Designing a nanobody against a bacterial nucleoside kinase

The target is a bacterial nucleoside kinase: MGIKNYLIEGGSGTGKTSVATELERRGYHVVHGDRVLAYVGDPETGQALAGPPKGADRIVWGYAHWIWPVDKVRVIAADTTYPVTFFCGGSRNFHKFLDLFDKVFVLDTDVETLNRRLDGRPNEPGFEPAERALVLRYHDTREYLPAGINIDTAGTVQSVVDGILAQLT

The starting nanobody, numbered sequentially rather than by an antibody scheme, is: QVQLVESGGGLVQPGGSLRLSCAASGFTVSEYIMIWVRQAPGKGPEWIAYILVGGQDGRDDSTKGRFTISRDNAKNTLYLQMTSLKPEDTALYYCARGESPFSPADYRGPGTQVTVSS

Here is the predicted structure of the unmutated complex.
């Protein structure tokens, strides 16, 4: 009994939005972190920033400055209206609020699927080859991901969500 | 179904101004991260401005305050106000919906051409 908070993380292209949407369809309270929490800011102070300075690598700088407002996360996590809340998304400052989560799930997408998502759609905002390589490196090294329960995303979104929900017992 | 349709491009002289529009259908623009991206011939795509759900906006340093992103929720439309235009701003400009300003977009429009020339 009591309030339970779960974090669903994963690198770019791992299907966080699809998982979040399916959880919502099933009636769970879901916080779409990338849409409703995340902002560009200083991970130590929380101060909002306009964007990368001239000369900065957009991907490196962006990953380092995509953060969640710690006080807002704390307020949402404490809200007794919802016995279960899923926070879905990534942040650079997760270490400041990771203790609020009862479990952390990390989505794992195979590299072939990730490459297809990075390549195979004309009219996407594109990546320079070096930017693509950084995204793939971060996926491989997991250097911006928290420790957590690895969730294989190979199946349908329904089966992925089933696997997550099976872990809550 | 999600659609994004840009308008407002055209030929303009250096120092001129344009306002680009991005009409959205199939979703509410204020509920998503929205981005303006441009692509010049022979170059890769370059994001230039974003607006977050909470209203924080940002822009690439190369535009140095010449470009302002905004949205009109009643019209479900995203705007890019461009001033002091330079020949290097010549590009195809398109709007996009994404999970972050630093990641691939979910959807984009076909774009509107901006040409800055004497």

Every structure and shift in binding described here is a computer prediction, not a measurement.

Is it true that Ile33→Val and Pro104→Gly in the binder would leave binding unaffected? Yes, predicted binding is essentially unaffected. Ile33 in CDR1 rests on target Trp66, and Pro104 in CDR3 on target Phe127. Their smaller replacements only graze the target, which suggests that neither contact is essential. The starting nanobody remains the reference, the best design so far.

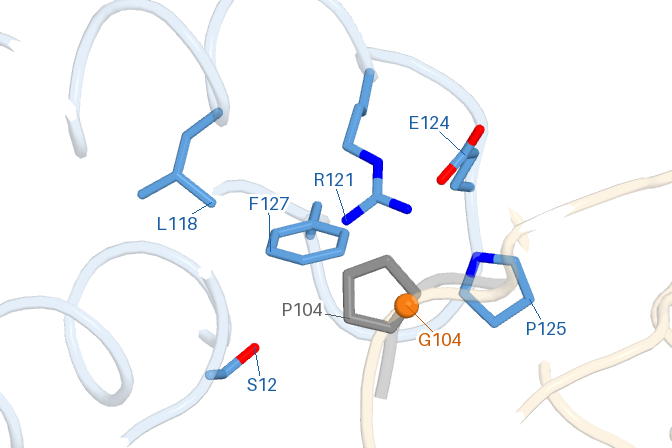
Pro104→Gly near target Pro125 and Phe127, with the old side chain gray, the new one orange and target residues blue. These views use one predicted model apiece and draw its polar contacts as dashes; the text goes by what most predictions agree on, which may be fewer bonds.

In what direction, if any, would Ser103→Gly with Pro104→Val move binding? Predicted binding stays put, and so does the reference. In CDR3, position 103 skims the target either way, while Val104 trades target Phe127 for packing and a backbone hydrogen bond with target Glu131. The gains and losses may simply cancel.

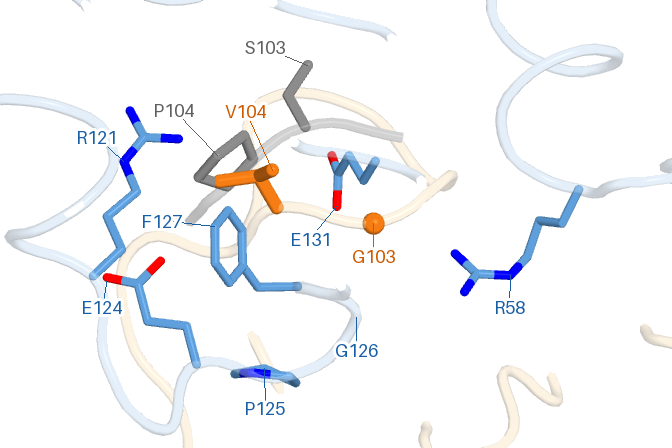
Ser103→Gly and Pro104→Val near target Gly126, Phe127 and Glu131.

Is a design with Leu52→Gly and Glu99→Asp worse at binding than the reference? Yes, it is predicted to be worse and is dropped. Glycine removes the CDR2 side chain lying against target Tyr39 and Trp66. In CDR3, the shorter aspartate loses a hydrogen bond to target Thr17 but keeps a negative charge near target Asp34. Either change could be responsible.

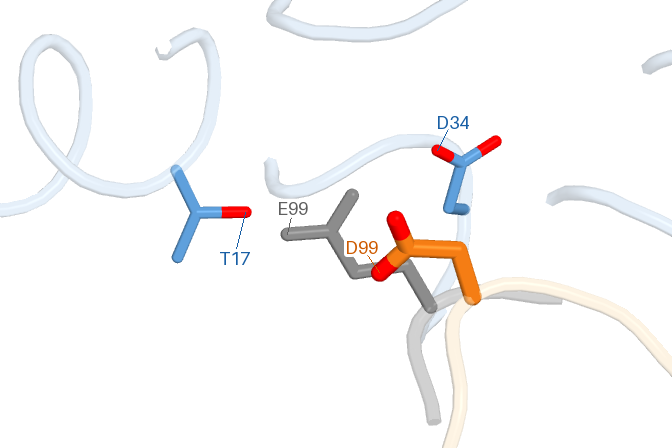
Glu99→Asp near target Thr17 and Asp34.

Is Phe102→Ser likely to gain or lose affinity? It is predicted to lose affinity, so Phe102 stays. This CDR3 ring nestles among target Val40, Arg58, Trp61 and Gly62. The serine design cannot be placed reliably, but a small polar side chain probably cannot replace so much buried surface.

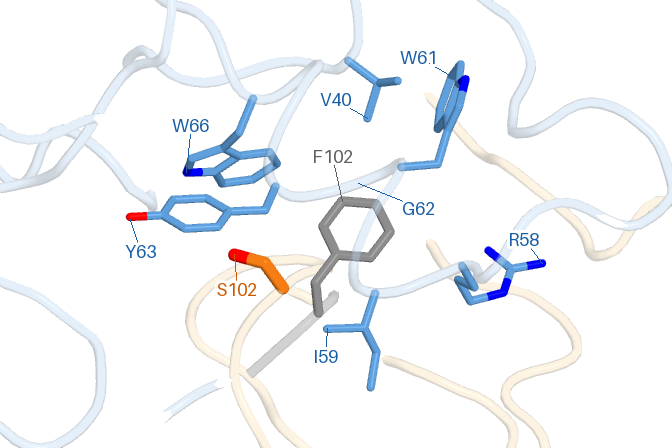
Phe102→Ser with target Val40, Arg58, Trp61 and Gly62.

Would Pro104→Ala leave binding unaffected? Yes, modelled binding is about the same, and the reference stands. Alanine keeps the contact with target Phe127 and adds a backbone hydrogen bond to target Glu131, while binder Ser100 leaves target Trp66. Proline's rigid ring seems unnecessary here.

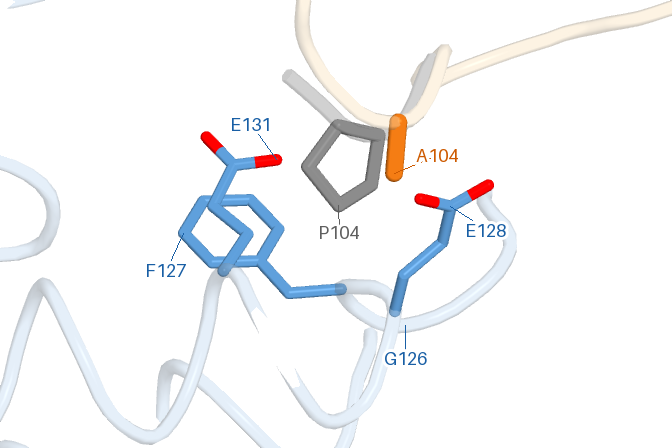
Pro104→Ala near target Phe127 and Glu131, with the old binder laid onto the new pose.

Which way, if any, would Ala96→Val move binding? Predicted binding does not move, and the change is not kept. Neither side chain at this base of CDR3 makes lasting contact with the target, so the extra bulk probably has nothing to engage.

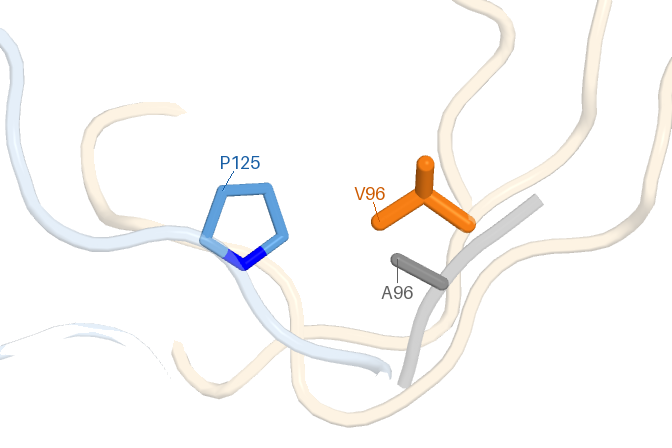
Ala96→Val with target Pro125.

Does a design with Asp57→Thr and Pro101→Phe bind worse than the reference? No, it is predicted to bind better and becomes the reference. Pro101 in CDR3 leans on target Trp66. Phenylalanine keeps that contact, reaches target Val40, Pro52, Arg58, Trp61 and Gly62, and forms a backbone hydrogen bond to Arg58. Binder Phe102 meanwhile exchanges target Val40 for Ile59 and Tyr63.

Position 57 in CDR2 only brushes target Ala50 before and after. Fuller coverage of a largely nonpolar patch by the new ring is therefore the likelier explanation, although the changes are not tested separately.

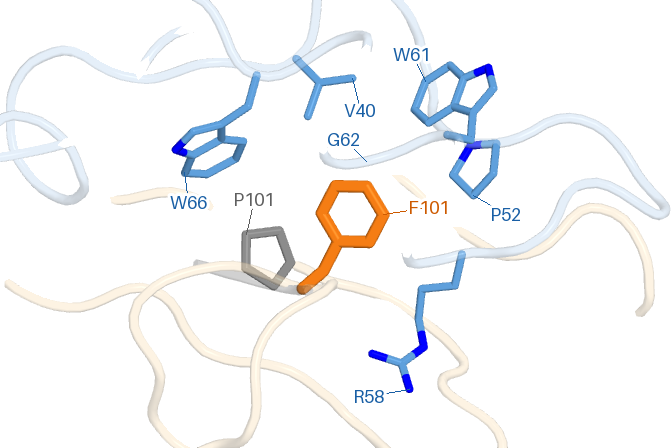
Pro101→Phe among target Val40, Arg58, Trp61 and Trp66.

Should Leu52→Val gain or lose affinity? A large loss is predicted, so leucine stays. Valine still meets target Trp66 but no longer reaches Tyr39, and binder Phe101 and Phe102 each lose an interaction with target Arg58. Both side chains at 52 are hydrophobic, so length and shape appear to matter.

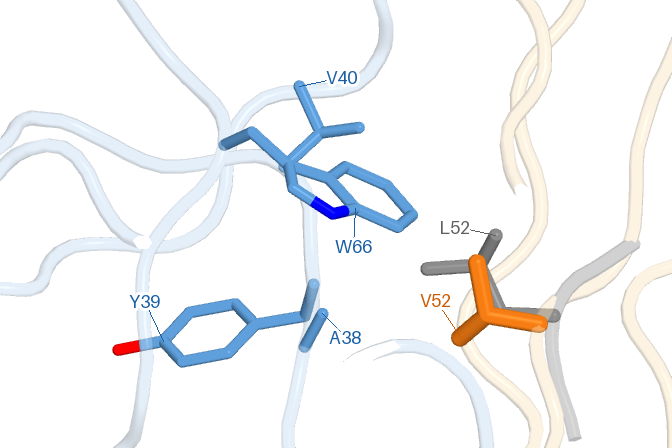
Leu52→Val near target Tyr39 and Trp66.

Is it true that Pro104→Ala with Ala105→Leu would leave binding unaffected? No, predicted binding drops, and the pair is discarded. Ala104 preserves the contact with target Phe127, and CDR3 position 105 hardly meets the target with either residue. Binder framework residue Pro45 loses contact with target Glu128. Since Pro104→Ala alone is neutral in the starting nanobody, leucine is the likelier cause, though its own contacts do not explain why.

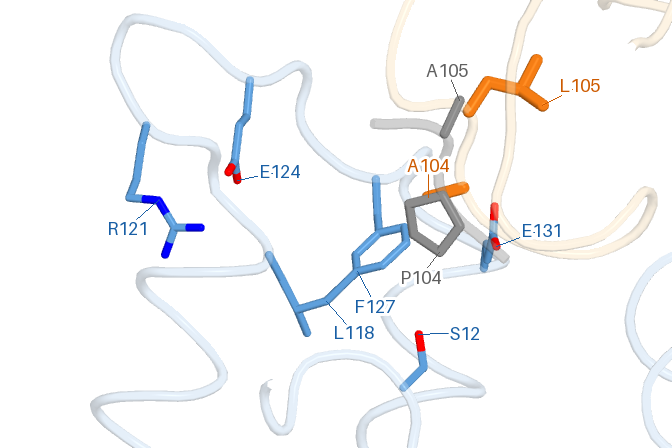
Pro104→Ala and Ala105→Leu near target Arg121, Glu124 and Phe127.

In what direction, if any, would Glu31→Asp with Phe102→Tyr move binding? Predicted binding moves downward, and the reference holds. Either acid at CDR1 position 31 just grazes target Arg35. Tyr102 retains target Ile59, Gly62, Tyr63 and Trp66 but loses Arg58. Its hydroxyl may suit this mostly nonpolar site poorly, although Asp31 could contribute.

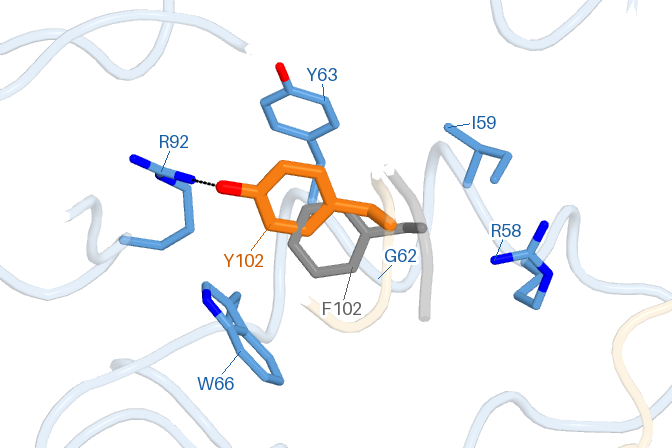
Phe102→Tyr among target Arg58, Ile59, Tyr63 and Trp66.

Is a design with Tyr50→Arg and Val53→Ala a worse binder than the reference? No, it is predicted to be better, and both CDR2 changes are carried forward. Arg50 largely gives up tyrosine's packing against target Val40, and position 53 moves from target Arg35 to Val36.

The whole binder shifts as well. Its Glu99 trades the hydrogen bond to target Thr17 for a salt bridge with target Arg35, Ser100 meets target Asp34, and Phe101 reaches target Ile59. The benefit may come from this new seating more than from either new side chain.

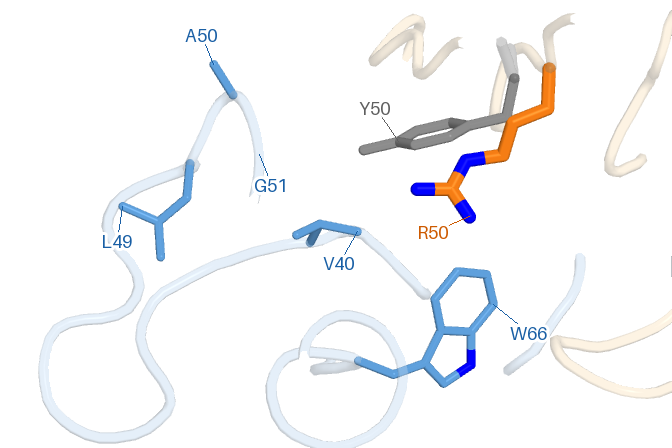
Tyr50→Arg near target Val40 and Trp66.

Is Gly54→Val likely to gain or lose affinity? It is predicted to gain, and this design becomes the reference. Glycine has no stable contact here, whereas valine settles against target Leu37. This hydrophobic contact in CDR2 apparently outweighs the separation of binder Pro104 from target Phe127.

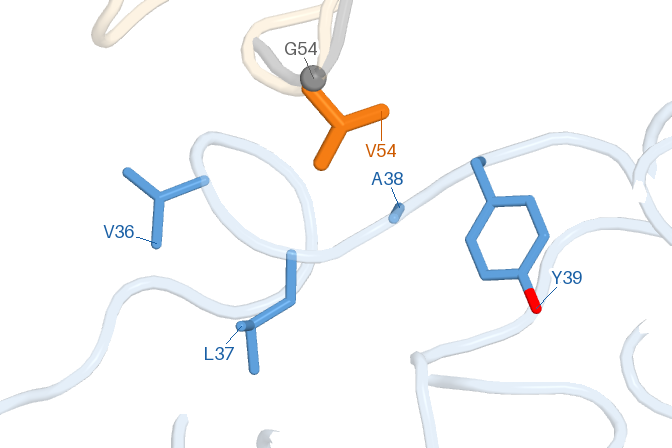
Gly54→Val near target Val36, Leu37 and Tyr39.

Would Glu31→Gln with Gln56→Trp leave binding unaffected? No, predicted binding falls sharply, and neither is kept. Gln56 in CDR2 hydrogen-bonds to the target backbone at Val40 and Leu49. Tryptophan lies against target Val40 and Ala50 and keeps the Leu49 bond, but loses the one to Val40. Position 31 also loses its backbone hydrogen bond to target Arg35, so either change may carry the cost.

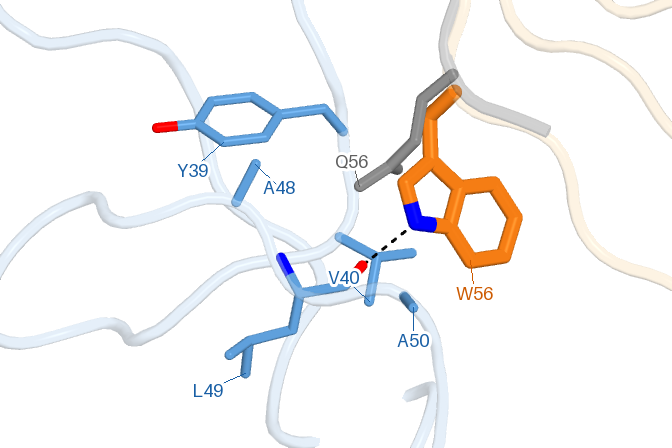
Gln56→Trp near target Val40, Leu49 and Ala50.

Which way, if any, would Gln56→Phe alone move binding? Predicted binding moves steeply downward, so glutamine stays. No trustworthy arrangement of the complex emerges, leaving the new contacts unknown. A phenyl ring cannot reproduce glutamine's hydrogen bonds to the target backbone, which plausibly explains the loss.

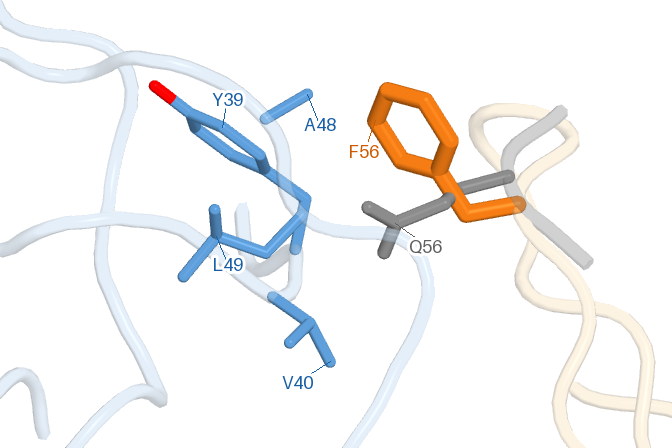
Gln56→Phe with target Tyr39, Val40 and Leu49.

Does a design with Glu31→Gln and Leu52→Tyr bind worse than the reference? Yes, it is predicted to be far worse and is dropped. Gln31 keeps the backbone bond to target Arg35 this time, and Tyr52 adds target Val40 to Tyr39 and Trp66. However, binder Gln56 loses its packing and hydrogen bond with target Val40, and binder Tyr32 its hydrogen bond to target Arg35. The larger ring may crowd out Gln56, though its effect is not isolated.

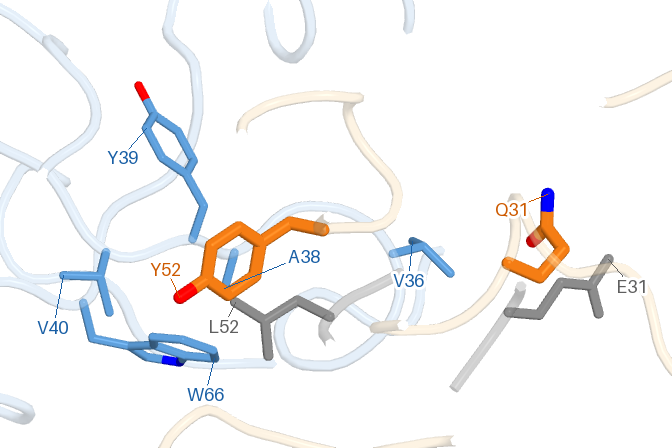
Leu52→Tyr and Glu31→Gln with target Tyr39, Val40 and Trp66.

Should Arg50→Thr gain or lose affinity? Probably neither, as predicted affinity holds, and the reference is unchanged. Arginine only skims target Val40 and Trp66, and threonine makes no lasting contact. The earlier gain from Tyr50→Arg with Val53→Ala thus seems not to require arginine itself.

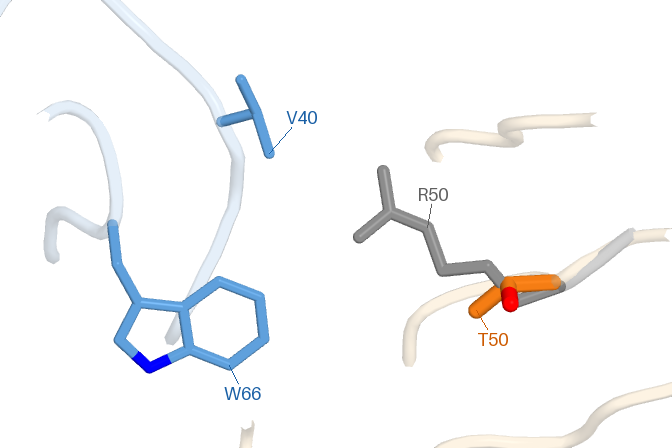
Arg50→Thr near target Val40 and Trp66.

The best design overall carries Tyr50→Arg, Val53→Ala, Gly54→Val, Asp57→Thr and Pro101→Phe. It is predicted to bind far better than the starting nanobody, and its interface is modelled with confidence.

Its sequence is: QVQLVESGGGLVQPGGSLRLSCAASGFTVSEYIMIWVRQAPGKGPEWIARILAVGQTGRDDSTKGRFTISRDNAKNTLYLQMTSLKPEDTALYYCARGESFFSPADYRGPGTQVTVSS

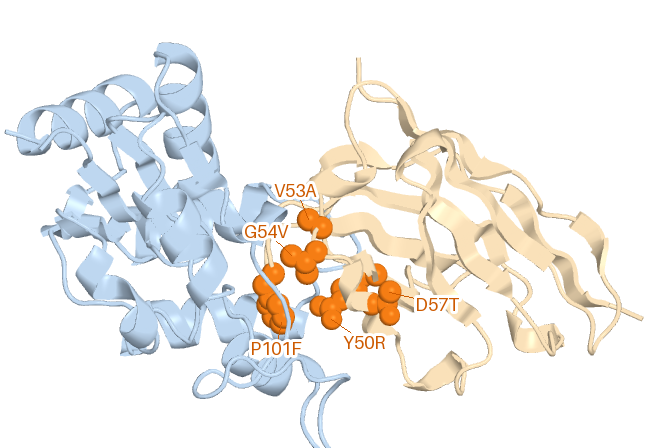
The whole final complex, with the target pale blue, the binder pale orange and side chains that differ from the start as orange spheres.

Against this target, the predictions favor phenylalanines at binder positions 101 and 102. In the best design both cover target Ile59 and Tyr63, with Phe101 extending to target Trp66 and Phe102 to target Val135 and Tyr138. In CDR2 they favor leucine at 52 to span target Tyr39 and Trp66, valine at 54 against target Leu37, and glutamine at 56 to hydrogen-bond with the target backbone. A small Ala53 fits against target Val36, while binder Glu99, Tyr32 and the backbone of Glu31 give target Arg35 its polar partners.

Binder positions 96 and 104 appear tolerant of the residues tried, and 50 accepts threonine as readily as arginine. The predictions argue against valine at 52, serine at 102 and phenylalanine at 56. With less certainty, because they come in paired changes, they also disfavor glycine or tyrosine at 52, tryptophan at 56, tyrosine at 102 and leucine at 105.